Engineer: A lone tryptophan stands out in the binding site on our target, a protein-tyrosine-phosphatase. The binder is a nanobody.

Target sequence: MKRICFVCLGNICRSPMAEFVMKKLDTKHQLEVESRATSNWEHGNPIHKGTRAIFDKYAIPYDSKKRSQMITTKDLEDFDVIIGMDEQNVRDLLDLSAGHFDDKIALFREGGVPDPWYTGDFEETYTLVKTGCLDWLNKLGS

Starting nanobody: DVQLQESGGGLVQAGGSLRLSCAASGSTFGVIAYGWWRQAPGKEREFVARIYDDGKILLADSVKGRFTISIDSAENTLALQMNRLKPEDTAVYYCFALKGLRYWGQGTQVTVSS

Backbone model:
Amino acid sequence: MKRICFVCLGNICRSPMAEFVMKKLDTKHQLEVESRATSNWEHGNPIHKGTRAIFDKYAIPYDSKKRSQMITTKDLEDFDVIIGMDEQNVRDLLDLSAGHFDDKIALFREGGVPDPWYTGDFEETYTLVKTGCLDWLNKLGS
Amino acid sequence: DVQLQESGGGLVQAGGSLRLSCAASGSTFGVIAYGWWRQAPGKEREFVARIYDDGKILLADSVKGRFTISIDSAENTLALQMNRLKPEDTAVYYCFALKGLRYWGQGTQVTVSS
């Protein structure tokens, strides 16, 4: 069973959306899916209300007790694949890796996922996240 | 897709120098970082060097002061200059690129004789 981690800046908008959308799509339960932040800006904060609204609208089960937590070097060691939601997330992950875990790090999709904290467009985020999760499920599953 | 082709490997005496090249082709726009990894017989593949698209460099502790990584953006060619080579540098050297997905070359053998 592969262990994967989605990563964005705050771990309240994009990476939690990817986490729970992927869990819904992984109907064969082939993956262990988590998410983390590259920063501590939102540490301990719940999933953003905009992302929760998407979960409600599209009937996506999620853990309402999930809180933002920053990625650690132990996480880089423990996960099989670590997926940044945008290019800056990937650069921050490479910096944390100090080379040793670079081969586990990837970008979610070409061009990344715009941060809806700034755009306000959680529907756009969902569209990109769903499509990207389907692509990743194909790459990671059989 | 990114295709990577290494060249420049070979046999060299301890204390000598060698320059590896890696030609990158295909859809190379948007590559975030290039790097070199190596695998000695019976060992796991290990990180050697990385260069970001903005030119920032990281070298593994075991090669600092001896190896230099560079990229020629006009030629899409990554290079690894290896100086003061030691027998423990003997390995297959792999070119690596990160563009969304992770891409590997097929490797080039470097053998350092005492």

How should I read the outcomes?

Analyst: Structures and outcomes alike are computed, with no assay behind them. Each trial is compared with the current lead, initially the starting nanobody. Numbering runs sequentially along each chain, without an antibody scheme.

Engineer: R50->L in CDR2: good idea or bad idea for binding?

Analyst: Bad idea; predicted binding drops sharply. R50 lies against target L94 and D102, hydrogen bonding to the L94 backbone and forming a salt bridge with D102. Leucine can supply neither polar interaction, which probably explains the loss, though the variant cannot be placed reliably on the target.

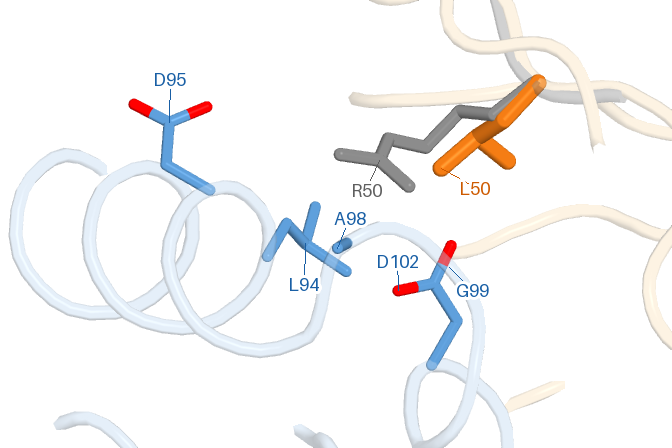
R50->L overlaid on the lead's pose, with the old side chain gray, the new one orange, and target L94, D95, A98, G99 and D102 blue. Only one of the repeated predictions is pictured each time, with dashes for its possible hydrogen bonds; some don't hold up in repeat predictions, and the text doesn't count them.

Engineer: In which direction does F96->K in CDR3 push binding?

Analyst: Steeply downward, in the prediction. F96 rests against target D102 and D103. Lysine might seem a natural partner for those acids, but no dependable binding geometry emerges. Perhaps the ring supports the base of CDR3 in a way a flexible, charged chain cannot.

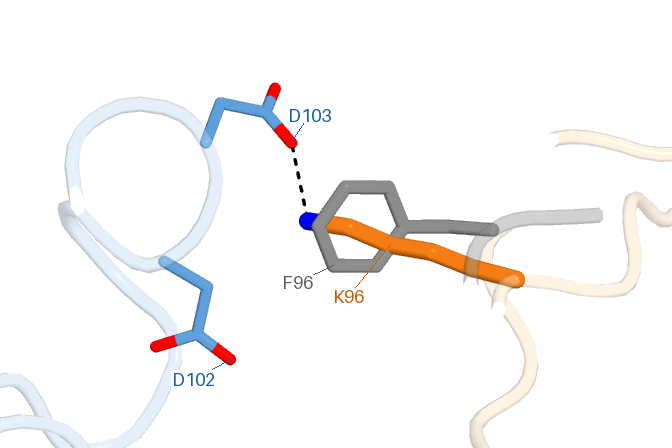
F96->K beside target D102 and D103.

Engineer: Does G100->Y in CDR3 impair binding?

Analyst: No; predicted binding is about the same, and the lead stays. G100 makes a backbone-to-backbone hydrogen bond with target L107. Tyrosine keeps it and adds packing against target L107, R109 and E110, while binder K99 gains a salt bridge with E110. The extra contacts bring no evident benefit.

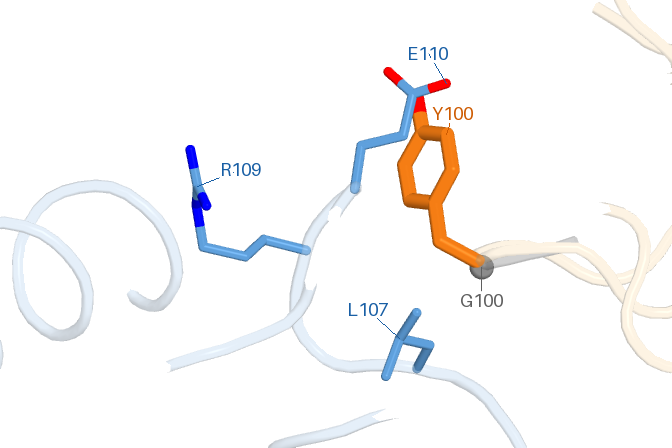
G100->Y beside target L107, R109 and E110.

Engineer: True or false: G100->Q would outperform the current lead.

Analyst: True, it is predicted to bind better and becomes the lead. Glutamine retains the backbone bond with target L107, lies along L107, F108 and R109, and hydrogen bonds to the F108 backbone. Binder R102 and W104 lose their packing against target D103. Since tyrosine added packing without benefit, the new hydrogen bond is a plausible source of the gain.

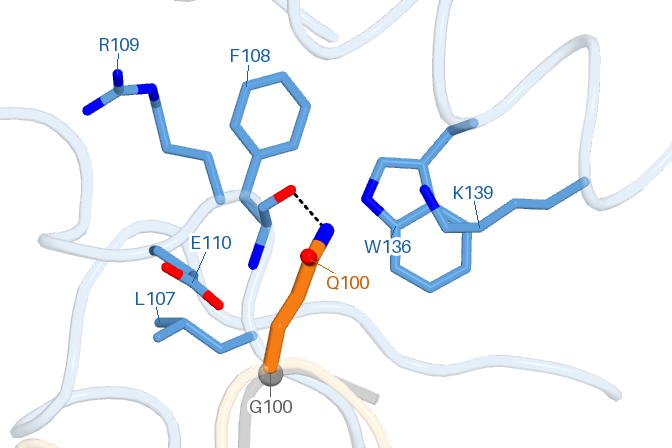
G100->Q with target L107, F108, R109 and E110.

Engineer: For K99->H + L101->W, both in CDR3, which way does binding change, if at all?

Analyst: Downward: modelled binding deteriorates greatly. K99's salt bridge with target E110 gives way to a histidine that only grazes L107 and E110. Binder L101 packs against target W136 and K139, whereas tryptophan meets V81, A106 and W136. The lost charge pair, the added bulk or both could be responsible.

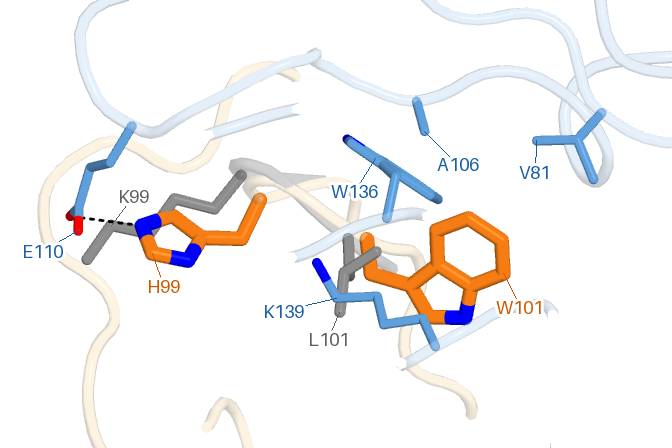
K99->H + L101->W with target V81, A106, E110, W136 and K139.

Engineer: Is D53->N in CDR2 a good idea or a bad one?

Analyst: Neither, really. Predicted binding holds steady, so the lead keeps D53. That aspartate forms a salt bridge with target R91 but sits near the like-charged E87. Neutral asparagine hydrogen bonds to both, and binder D54 picks up a salt bridge with R91, while binder Y52 loses some contact with target D95. The gains and losses may cancel.

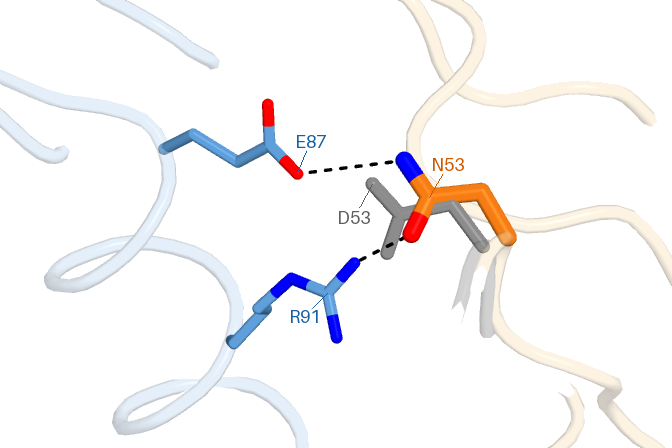
D53->N beside target E87 and R91.

Engineer: Where does L98->K + L101->R in CDR3 push binding?

Analyst: Far downward, by prediction, with no trustworthy pose for the variant. In the lead, L98 contacts target L94, and L101 contacts target W136 and K139. Putting charges into these largely nonpolar contacts is probably costly, but this trial cannot divide the blame.

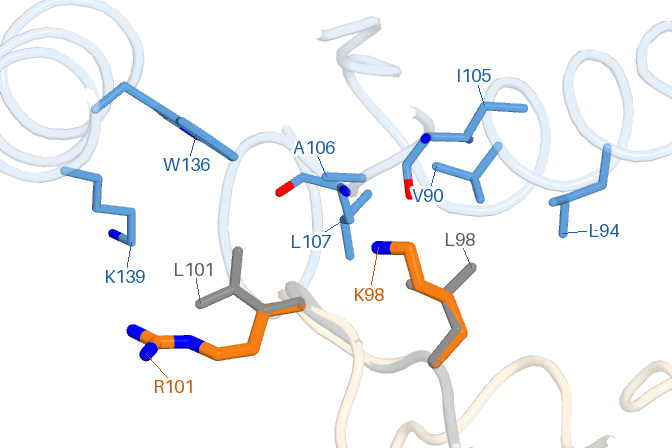
L98->K + L101->R overlaid on the lead's pose, with target L94, I105, W136 and K139.

Engineer: Does R102->M in CDR3 weaken binding?

Analyst: No, it improves predicted binding and joins G100->Q in the lead. Binder R102 packs against target D102 and hydrogen bonds to its backbone. Methionine gives up that bond but packs against both D102 and D103. Binder Q100 also gains a hydrogen bond to the target L107 backbone and loses its packing with R109. The arginine makes no salt bridge here, so fit may matter more than charge.

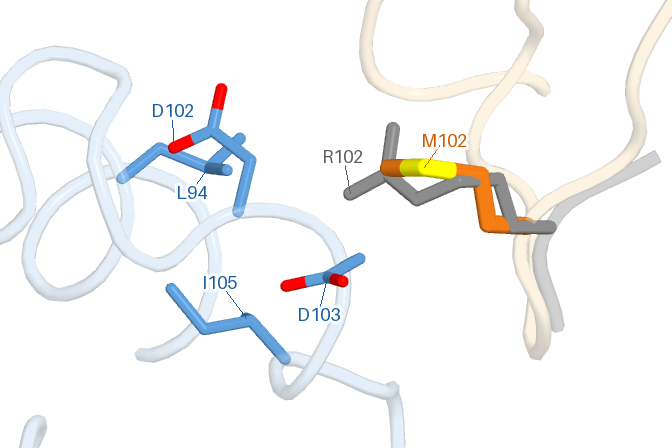
R102->M with target L94, D102, D103 and I105.

Engineer: True or false: D53->N, made on this new lead, would outperform it.

Analyst: False, the two are expected to roughly tie, and the lead is unchanged. Asparagine now hydrogen bonds only to target R91. Relief from the repulsion with target E87 may again offset giving up the salt bridge.

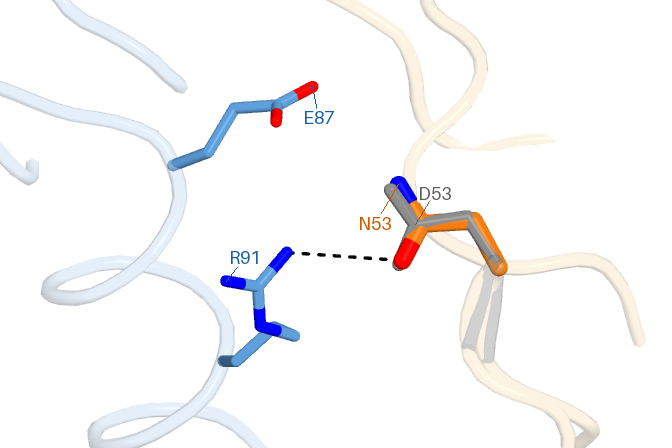
D53->N with target E87 and R91.

Engineer: For K99->L + M102->H, what is the direction of any change?

Analyst: Downward: computed binding deteriorates. Leucine forfeits the salt bridge with target E110 and merely brushes L107. Histidine keeps methionine's packing against target D103 but exchanges the packing against D102 for a bond to its backbone. Both pairs that remove K99 fare poorly, which suggests its charge is useful, though neither isolates it.

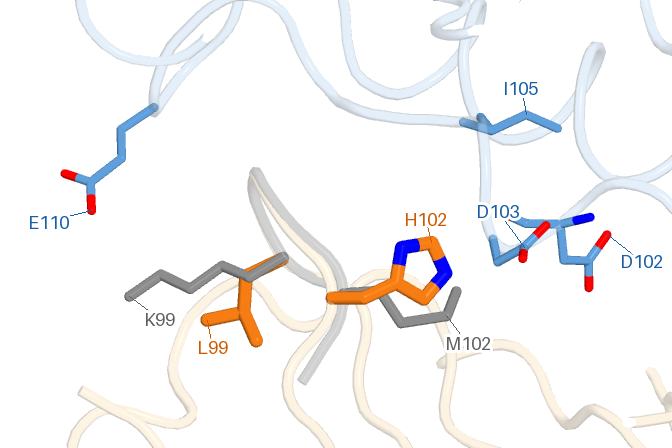
K99->L + M102->H with target D102, D103, I105 and E110.

Engineer: L101->R alone: good idea or bad idea?

Analyst: Bad idea; predicted binding falls a long way. L101 sits against target W136, and with arginine the complex has no reliable arrangement. Arginine can stack on tryptophan in other settings, but this spot appears to prefer a compact hydrophobic group. That also fits the poor result of the pair containing L101->W.

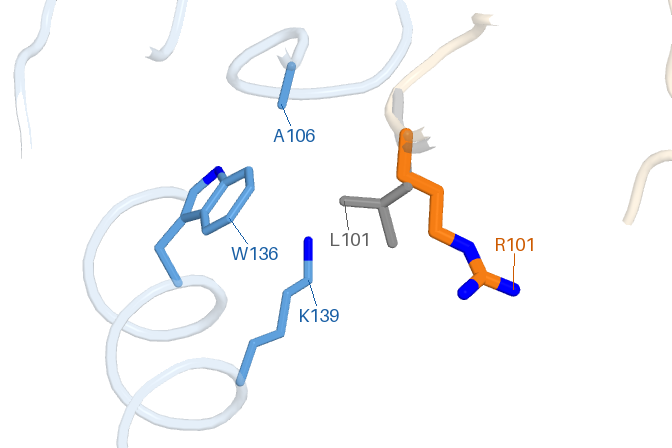
L101->R beside target A106, W136 and K139.

Engineer: In which direction does F96->G move binding?

Analyst: Downward, the prediction says. In the current lead, F96 only skims target D102, and glycine makes no lasting contact. Elsewhere, binder R50 and Y52 lose their hydrogen bonds to the backbones of target L94 and D95, and binder L58 leaves target A98. Taken with the lysine result, this suggests the ring helps shape the nanobody's binding face.

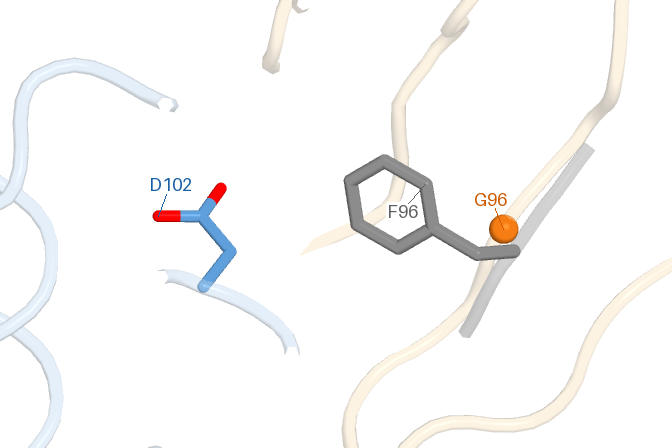
F96->G beside target D102.

Engineer: Does Y52->L + L98->G, spanning CDR2 and CDR3, impair binding?

Analyst: Yes, predicted binding is severely impaired. Y52 packs against target R91 and L94 and hydrogen bonds to the side chain and backbone of D95; leucine hardly reaches L94 and D95. Glycine removes L98's contact with target L94, and binder Q100 stops packing against target L107. Both mutations thin the cover over L94, a possible cause, but their effects are not separated here.

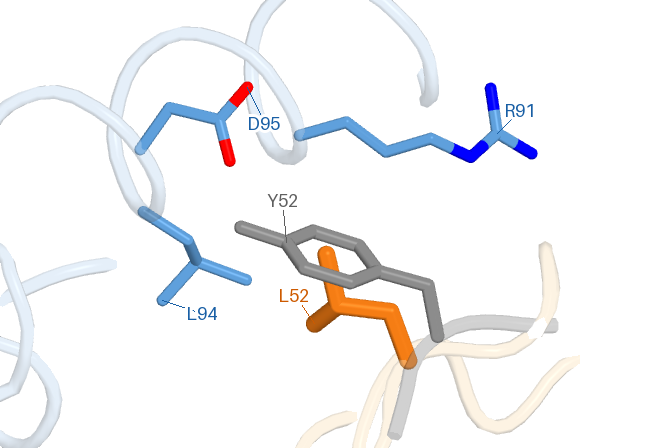
Y52->L with target R91, L94 and D95.

Engineer: True or false: Y52->L + D53->N would outperform the current lead.

Analyst: True, it is predicted to bind better, and both mutations carry forward. Leucine loses tyrosine's hydrogen bonds to target D95 and only lightly touches R91, L94 and D95. Asparagine hydrogen bonds to target E87 and R91 without the charge repulsion, and binder D54 packs against R91.

D53->N alone ties on this same lead, so the gain seems to need Y52->L, either by itself or in combination; the contacts do not explain why. The result also points to L98->G as the likelier problem in the previous trial.

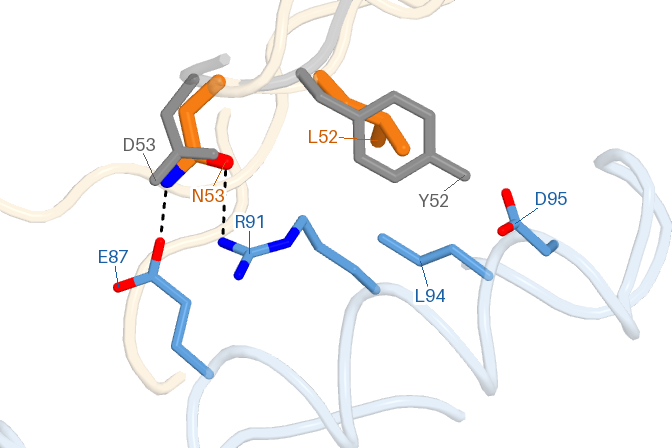
Y52->L + D53->N with target E87, R91, L94 and D95.

Engineer: For R50->G, which way does binding change, if at all?

Analyst: Downward: modelled binding deteriorates badly. Glycine loses the salt bridge with target D102, the bond to the L94 backbone and the packing against both. Binder L58 and M102 also lose contact with target A98 and D103, respectively. As leucine fares poorly here too, arginine's reach and charged, hydrogen-bonding tip probably matter more than bulk alone.

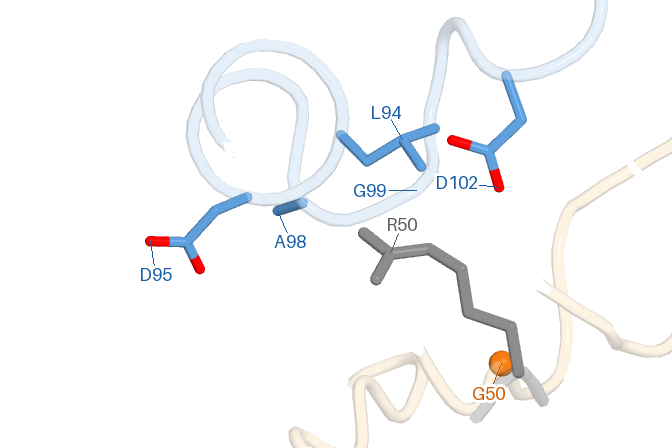
R50->G with target L94, D95, A98, G99 and D102.

Engineer: Which design comes out best overall?

Analyst: The one carrying Y52->L + D53->N + G100->Q + R102->M. It is predicted to bind far better than the starting nanobody, and its interface is modelled with confidence.

Final sequence: DVQLQESGGGLVQAGGSLRLSCAASGSTFGVIAYGWWRQAPGKEREFVARILNDGKILLADSVKGRFTISIDSAENTLALQMNRLKPEDTAVYYCFALKQLMYWGQGTQVTVSS

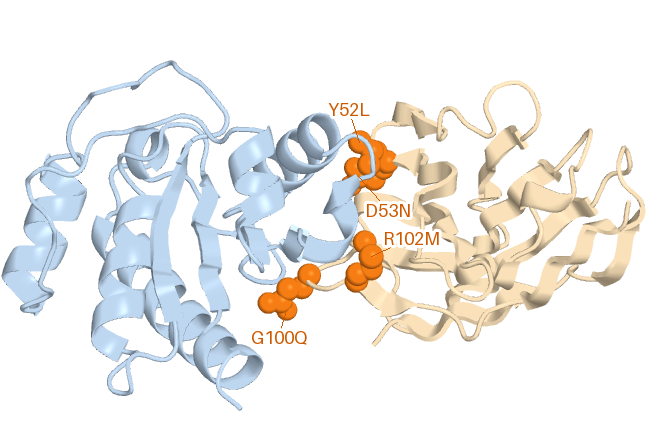
The whole final complex, with the target pale blue, the binder pale orange and the side chains that differ from the start as orange spheres.

Engineer: What does this target want from a binder?

Analyst: The predictions favor arginine at binder position 50, reaching target D102 and the L94 backbone, and leucine at 101 against target W136. They favor phenylalanine at 96, apparently as support, glutamine at 100 to bond with the target's L107 and F108 backbone, and methionine at 102 against target D102 and D103.

Leucine at 52 and asparagine at 53 are favored together, with the amide bridging target E87 and R91. Leucine at 98 against target L94 and lysine at 99 opposite target E110 also look worth keeping, though that evidence comes only from paired mutations.

The predictions argue against glycine or leucine at 50, glycine or lysine at 96, arginine at 101 and, less certainly, shrinking or charging position 98. Nearby target acids are not reason enough to add a positive charge: at binder positions 96 and 102, hydrophobic side chains fare better.